# Reading a minibinder interface through its substitutions

The target was a bacterial DUF3291 domain-containing protein: MTDFHLAQINTARLLAPLEDPSMAEFVAGLSLMNALADRSPGFVWRLEGENGDGTIAAPTDPMRIYTLSVWESVEHLRAYAYQSEHLDYLRRRREWFVPHGHETALVLWWIPAGKRPTLRQGISRLGRLAAAGPTAEAFSFRQVFPSPRAATRESLPARPA

The starting design was an 88-residue minibinder: MTEEELKQELRYEVIDAVFGALDVSKNITPEQKDALFDEVMRHAAGMNAKELAAFADVLYEFSDENGGKDLTFDDVEEIKEEAMRLAQ

Folding the sequences together gives this model.
């Protein structure tokens, strides 16, 4: 019997290189927010990146970064994302990132427990969400799909929203 | 899930929805975005679960319909009023 965990990737375009003094508070916040995640219920894993701070630059665009993590459930991730410490950090994102506008900048999907997603897989999932809208294979907080285990137990017609 | 847990999840949905509306707002300052965020959450604090769900839904619709229209305080009031009507 296979349990599932929630994978999450998000992306943003930096206003300046991470080494720029204007980014110092963003960079300082990375360790604080990673520590918060480490002690948050349901946290499983993150992709550390070369600098060990959880950010990964796009291969062809150093101003585009990704963060990639795994959580036990959507509820655990959402609680971490919007709890007061992290929320305060998110509210300041315009100081550090180009505004997203209508860009699809976050995607969620289910992965078997014990597996770890790759950056390439996450980027592919972002593209699927952007192109086709939410499905059980790629969704967002706006429209959540149950894990395959929960969906199997609930005799449901398997159709994307 | 208890009633209070449900309301908390719906408040998180309101947060997600207002971030979406603010992300598409191109011509307002960070200070204005903060004030609008606070105003949305002030309304949410007084809402029951049905009202919260409707509030999140109407905020999402604002983002969908307006492809770059800036969220204003008047918009937040109208969105709140529509949410209250939809909830009952």
């Amino acid at each position: 019997m296979t349990d599932f965990h929630l994978a999450q990737i998000n992306t943003a375009r930096l206003l300046a290189p991470l080494e720029d003094p204007s980014m110092a508070e963003f960079v300082a916040g990375l360790s604080l927010m990673n520590a918060l995640a480490d002690r948050s219920p349901g946290f499983v894993w993150r992709l550390e990146g070369e600098n060990g701070d959880g950010t990964i630059a796009a291969p062809t665009d150093p101003m585009r970064i990704y963060t990639l993590s795994v959580w036990e459930s959507v509820e655990h991730l959402r609680a971490y994302a919007y709890q007061s410490e992290h929320l305060d950090y998110l509210r300041r994102r315009r100081e550090w990132f180009v505004p997203h506008g209508h860009e699809t900048a976050l995607v969620l999907w289910w992965i078997p427990a014990g597996k770890r997603p790759t950056l390439r897989q996450g980027i592919s999932r972002l593209g699927r969400l952007a192109a086709a809208g939410p499905t059980a294979e790629a969704f967002s907080f706006r429209q959540v799909f149950p894990s395959p285990r929960a969906a199997t137990r609930e005799s449901l017609p398997a159709r994307p929203a | 899930m208890t009633e209070e847990e449900l309301k908390q999840e719906l408040r998180y949905e309101v947060i997600d929805a207002v971030f979406g509306a603010l992300d598409v707002s191109k011509n307002i300052t960070p200070e204005q975005k903060d004030a609008l965020f606070d105003e949305v959450m002030r309304h949410a604090a007084g809402m029951n679960a049905k009202e919260l769900a409707a509030f999140a839904d109407v905020l999402y619709e604002f983002s969908d319909e307006n492809g770059g229209k800036d969220l204003t305080f008047d918009d937040v009031e109208e969105i709140k009023e529509e949410a209250m009507r939809l909830a009952q």

The site centred on a helical stretch of the target, where Tyr82, Leu87 and Leu90 offered a hydrophobic surface among the positive charges of Arg78, Arg91, Arg93 and Arg94. Target loops added Gly101, His102, Phe141 and Arg142. All structures and binding effects described here were computed rather than measured.

Each round was compared with the baseline, the best design up to that point. Substitutions always refer to the binder.

## Round 1: p.Phe37Leu

The p.Phe37Leu variant was predicted to bind the target far worse. In helix 2 of the binder, Phe37 had rested against the target's Leu87 and Arg91. With leucine there, no reliable bound arrangement emerged. Leucine is hydrophobic too, so the ring's size or flat shape probably mattered. Phe37 stayed.

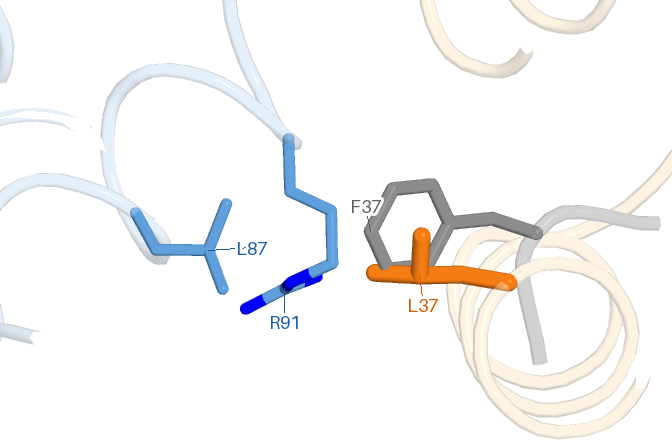
The p.Phe37Leu substitution, with the old side chain in gray, the new one in orange, and target residues Leu87 and Arg91 in blue. Only one of the repeated predictions is pictured each time, with dashes for its possible hydrogen bonds; the discussion ignores those that don't recur across predictions.

## Round 2: p.Tyr60Phe and p.Asp64Glu

With p.Tyr60Phe and p.Asp64Glu introduced, predicted affinity fell sharply. Both helix 3 positions still met the target's Arg142, the ring by packing and the acid through a salt bridge, although binder Glu9 no longer touched target Glu75. The missing hydroxyl, the longer acid or both could have been responsible. Neither substitution was kept.

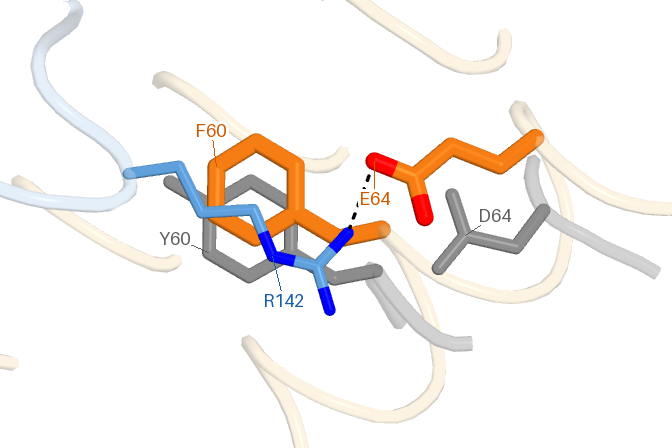
The p.Tyr60Phe and p.Asp64Glu substitutions beside target Arg142.

## Round 3: p.Tyr60Asp

Next came p.Tyr60Asp, and the prediction was greatly reduced binding. Tyr60 had lain against the target's Arg142, whereas the aspartate variant could not be placed with confidence. An acid near an arginine looks attractive, but charge apparently could not replace the broad surface of a ring. The baseline stood.

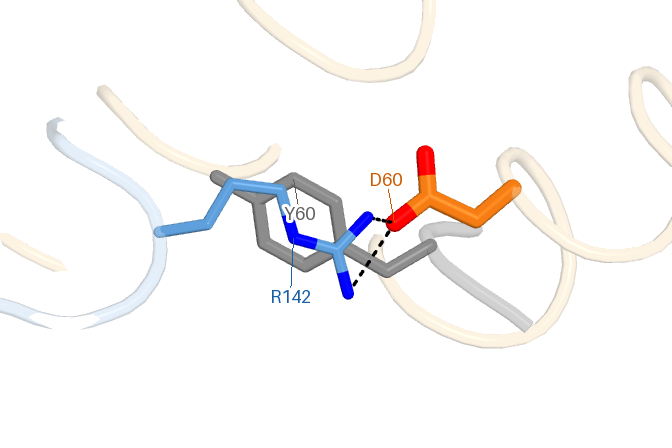
A close view of p.Tyr60Asp with target Arg142.

## Round 4: p.Asp64Asn

When p.Asp64Asn was tried, modelled binding dropped steeply. Asp64 had formed a salt bridge with the target's Arg142, while asparagine made no lasting contact with the target. The two side chains are nearly the same size, which pointed to the lost negative charge as the cause. Asp64 was retained.

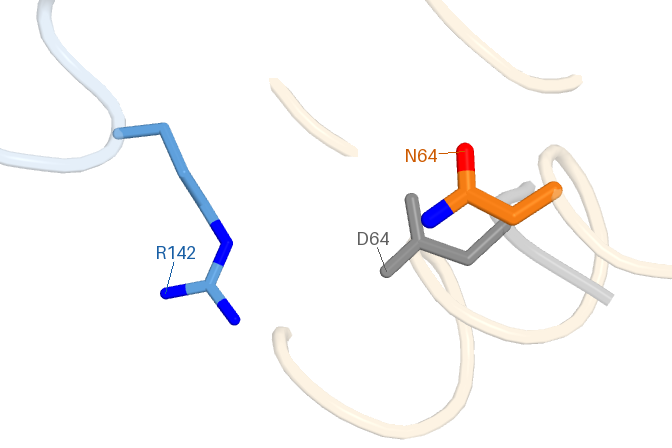
The p.Asp64Asn substitution and target Arg142.

## Round 5: p.Phe37Tyr

Compared with the baseline, the binder carrying p.Phe37Tyr showed a large loss of predicted affinity. No convincing complex was obtained to compare with the packing of Phe37 against target Leu87 and Arg91. The added hydroxyl may have been too bulky or too polar. Together with the leucine result, this suggested a close fit for phenylalanine, which remained.

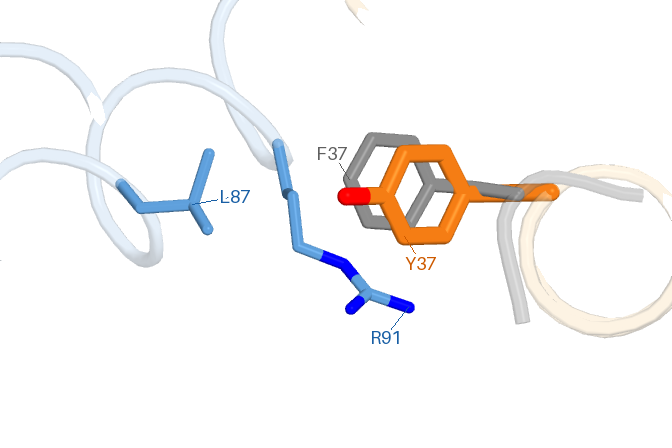
The p.Phe37Tyr substitution with target Leu87 and Arg91.

## Round 6: p.Tyr60Asn

The p.Tyr60Asn variant was expected to bind worse and was set aside. Asparagine still touched the target's Arg142, as tyrosine had. A small amide probably offered the arginine less than an aromatic face, which can stack against its flat, charged end.

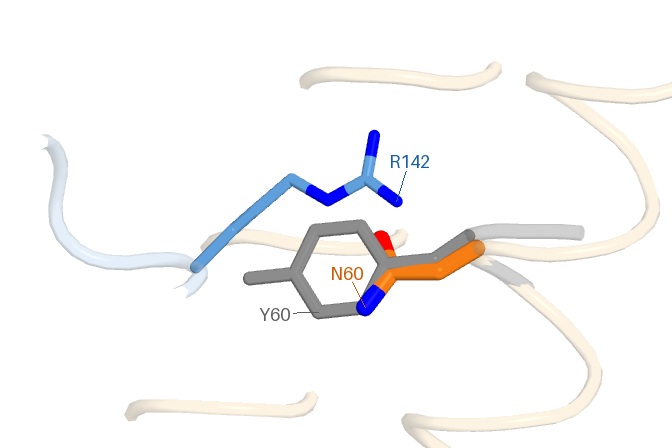
The p.Tyr60Asn substitution next to target Arg142.

## Round 7: p.Glu13Gln

With p.Glu13Gln in place, computed affinity rose. Glu13, in helix 1, had formed a salt bridge with the target's Arg78, while glutamine only grazed target Phe141 and Arg142. Those contacts did not explain the gain, though a neutral residue may have sat more comfortably between the binder's acidic Glu9 and Asp16. This variant became the baseline.

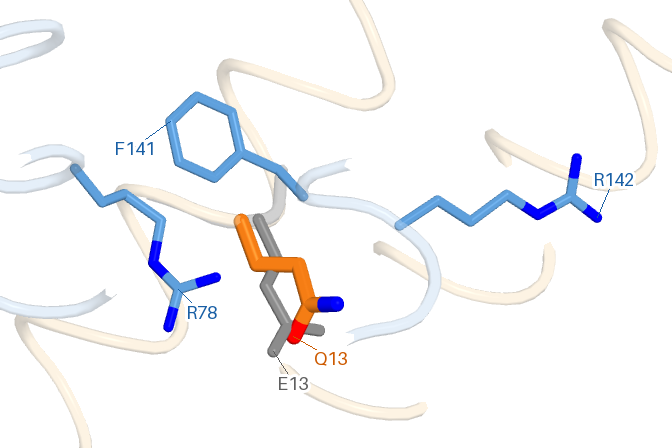
The p.Glu13Gln substitution among target Arg78, Phe141 and Arg142.

## Round 8: p.Tyr60Ala

For p.Tyr60Ala, the prediction was much weaker binding. Alanine stayed in contact with the target's Arg142, but a methyl group presumably covered far less of it than the ring had. Elsewhere, binder Gln13 settled against target Arg78, and binder Glu9 lost contact with target Glu75. The baseline kept its tyrosine.

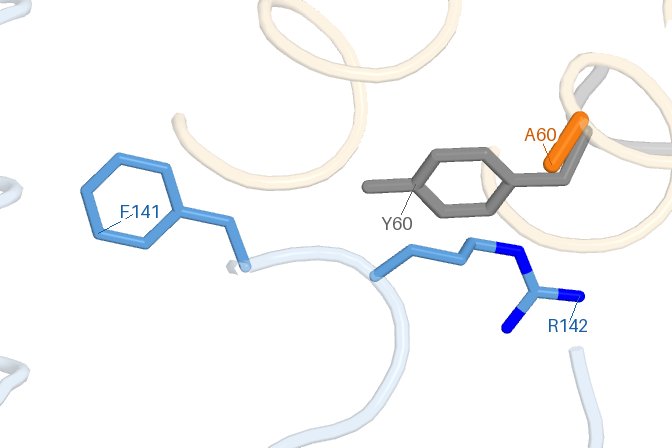
The p.Tyr60Ala substitution with target Phe141 and Arg142.

## Round 9: p.Gln13Leu and p.Lys26Pro

When p.Gln13Leu and p.Lys26Pro were tried together, modelled binding strengthened. Leu13 packed against the target's Phe141, a natural hydrophobic partner that glutamine had only brushed. In a binder loop, Lys26 had skimmed target Gly101, and proline made no persistent contact.

Nearby, binder Leu22, Ser25 and Ile28 gained backbone hydrogen bonds to the target's Arg94. Proline restricts backbone motion and may have held the loop in a suitable shape, but neither substitution was tested alone. Both entered the baseline.

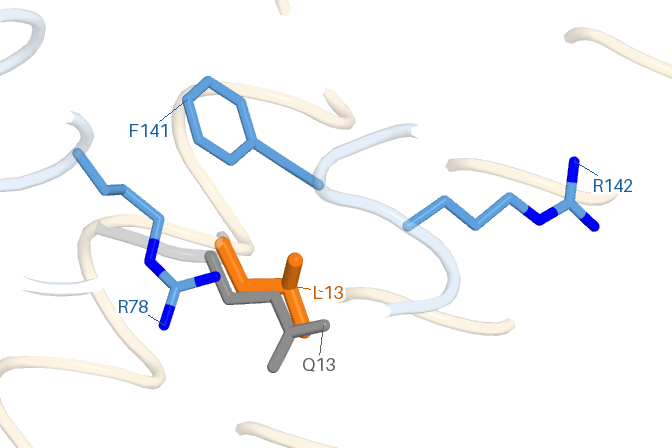
The p.Gln13Leu substitution with target Arg78, Phe141 and Arg142.

## Round 10: p.Tyr60Asn

Against the updated baseline, the binder carrying p.Tyr60Asn again showed a loss of predicted affinity. Asn60 preserved the contact with target Arg142, and binder Leu13 reached target Arg78. However, the backbone hydrogen bonds from binder Leu22, Ser25 and Ile28 to target Arg94 disappeared, suggesting that the effect spread beyond helix 3. Tyr60 stayed.

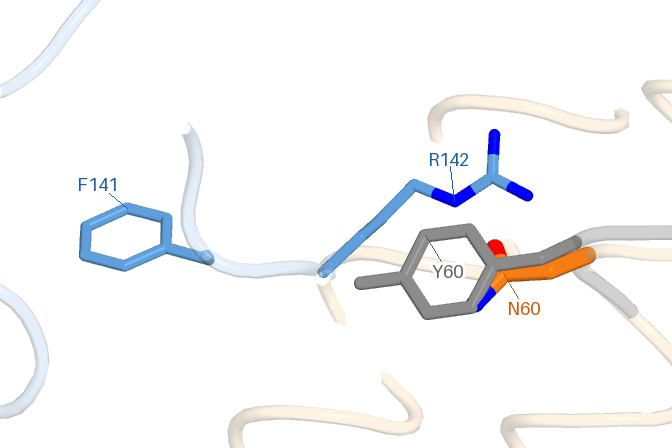
The p.Tyr60Asn substitution alongside target Phe141 and Arg142.

## Round 11: p.Tyr12Gln and p.Val24Ala

The variant combining p.Tyr12Gln and p.Val24Ala was predicted to bind far worse. In helix 1, Tyr12 had lain across the target's Arg78, Ala79 and Tyr82, while Val24 had met target Gly101 and His102. The variant had no dependable position on the target. Both substitutions removed nonpolar surface, so either could have contributed, and both were dropped.

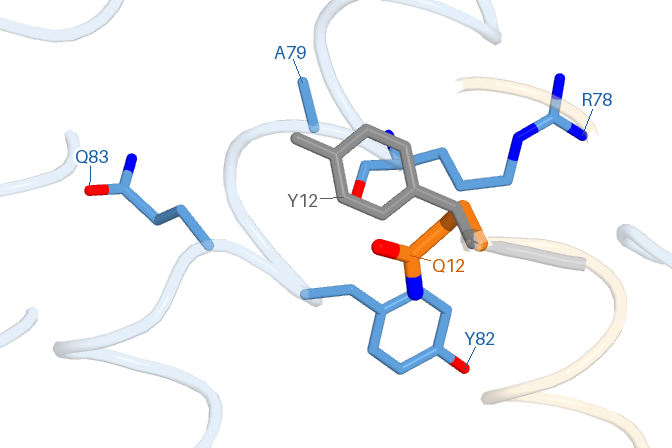
The p.Tyr12Gln substitution, overlaid on the earlier design's pose, with target Arg78, Ala79, Tyr82 and Gln83.

## Round 12: p.Phe19His and p.Asn66Ile

With p.Phe19His and p.Asn66Ile introduced, computed affinity plunged. Phe19, in helix 1, had nestled among the target's Tyr82, Leu87, Leu90, Arg91 and Arg93, whereas the loop residue Asn66 had scarcely reached target His102. The new complex was too uncertain to interpret. A polar histidine on that hydrophobic patch was a plausible cause, but its effect could not be separated from the isoleucine's. Neither was carried forward.

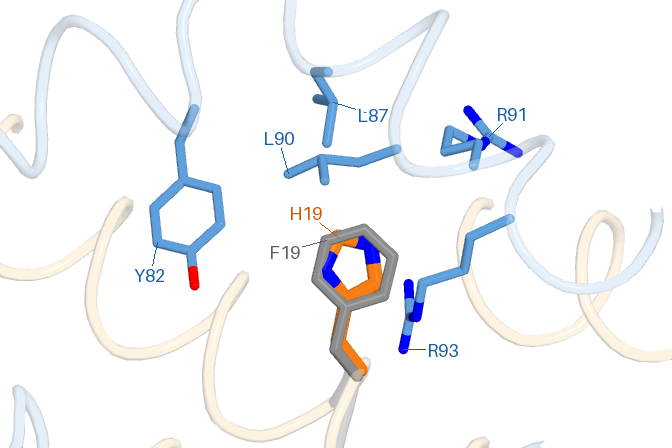
The p.Phe19His substitution, overlaid on the earlier design's pose, with target Tyr82, Leu87, Leu90, Arg91 and Arg93.

## Round 13: p.Asp16Glu

This round looked at p.Asp16Glu, and the prediction was a large reduction in binding. Asp16, in helix 1, had touched the target's Tyr82 and Phe141 and hydrogen-bonded to that tyrosine. Glutamate kept the charge and the packing but lost the hydrogen bond, probably because its extra methylene moved the carboxylate out of position. Asp16 remained.

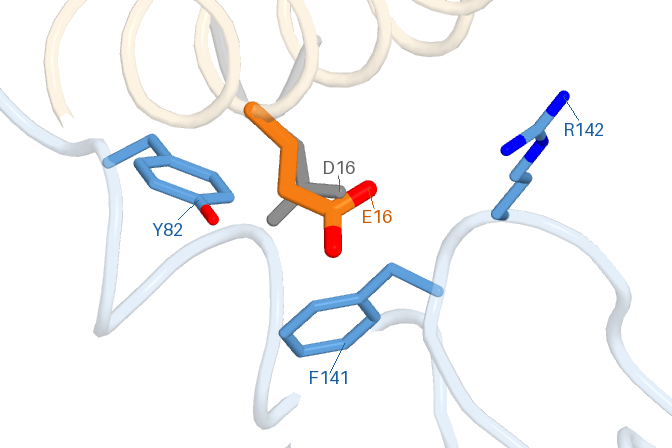
The p.Asp16Glu substitution with target Tyr82, Phe141 and Arg142.

## Round 14: p.Glu9Gln

When p.Glu9Gln was tried, modelled binding held roughly steady. In helix 1, Glu9 had touched the target's Glu75 and formed a salt bridge with its Arg78. Glutamine kept the packing and hydrogen-bonded to Arg78 and the Glu75 backbone, while binder Ile28 lost its backbone hydrogen bond to target Arg94. The gains and losses seemed to cancel, and the baseline was unchanged.

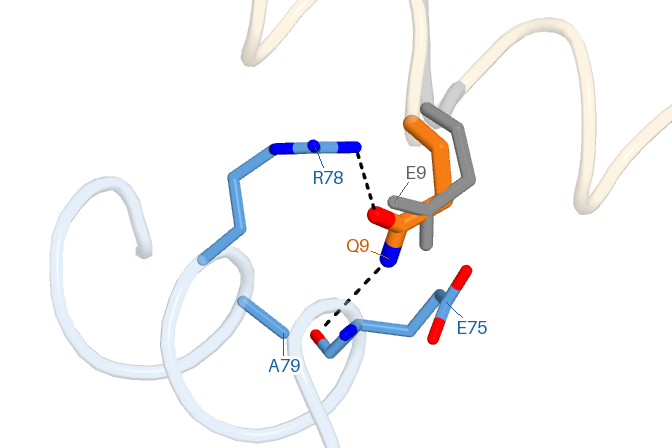
The p.Glu9Gln substitution near target Glu75, Arg78 and Ala79.

## Round 15: p.Lys33Asp

Compared with the baseline, the binder carrying p.Lys33Asp showed a gain in predicted affinity. Lys33, in helix 2, had hydrogen-bonded to the backbone of target Arg91 and leaned against target Arg94, bringing like charges together. Aspartate gave up that hydrogen bond but kept the packing and formed salt bridges with the target's Arg93 and Arg94. Turning repulsion into attraction was the likely benefit, and Asp33 joined the baseline.

Elsewhere, binder Ile28 came to rest against target Arg94, and binder Glu9 lost contact with target Glu75.

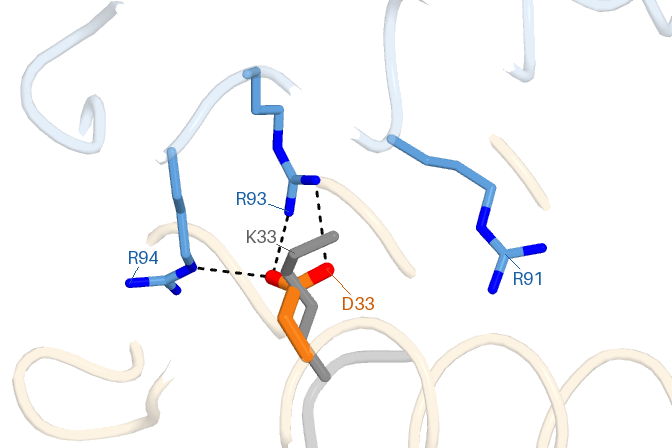
The p.Lys33Asp substitution with target Arg91, Arg93 and Arg94.

## Round 16: p.Ile28His and p.Asp34Val

The variant with p.Ile28His and p.Asp34Val was expected to bind far worse. The loop residue Ile28 had packed against the target's Arg94, and Asp34 in helix 2 had held target Arg91 through a salt bridge and a backbone hydrogen bond. No trustworthy binding mode emerged for the variant. Disturbed loop packing, the lost charge or both may have been the cause, and the pair was discarded.

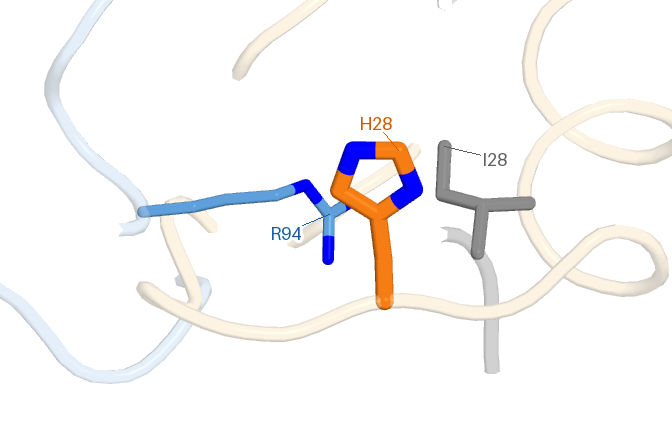
The p.Ile28His substitution, overlaid on the earlier design's pose, with target Arg94.

## The resulting design

The best design came from round 15 and was predicted to bind far better than the start, with a confidently modelled interface. It differed from the start by p.Glu13Leu, p.Lys26Pro and p.Lys33Asp.

Its sequence was: MTEEELKQELRYLVIDAVFGALDVSPNITPEQDDALFDEVMRHAAGMNAKELAAFADVLYEFSDENGGKDLTFDDVEEIKEEAMRLAQ

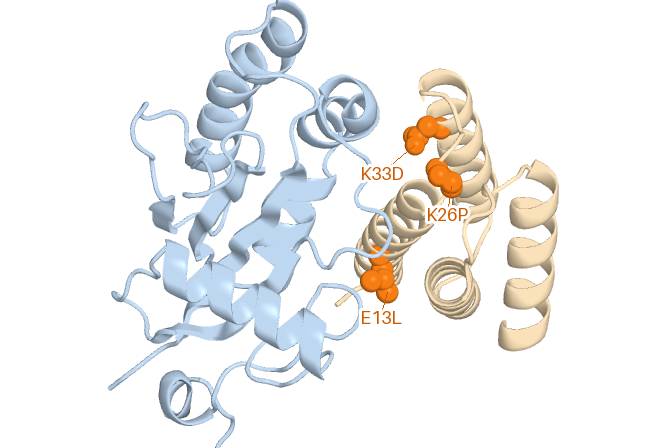
The whole final complex, with the target in pale blue, the binder in pale orange, and side chains that differ from the start as orange spheres.

## What this target wants from a binder

The predictions favored a hydrophobic centre, with binder Tyr12, Ile15, Phe19 and Phe37 covering the surface around target Tyr82 and Leu87. The evidence was clearest at position 37, where neither leucine nor tyrosine could stand in. Tyr12 and Phe19 were changed only alongside other residues, and Ile15 was never varied.

Around that centre, they favored acids facing the target's arginines: binder Asp23 at Arg93, Asp33 at Arg93 and Arg94, Asp34 and Asp38 at Arg91, and Asp64 at Arg142, with Tyr60 beside it. Not every salt bridge was needed, since binder position 9 tolerated glutamine and position 13 did better uncharged. Leu13 and Pro26 were favored as a pair, with the binder's loop backbone engaging target Arg94.

The predictions argued against lysine at binder position 33, a small side chain at 60, a neutral amide at 64 and a longer acid at 16. On this arginine-rich site, they favored negative charge where its position and reach suited the target, with the aromatic packing left intact.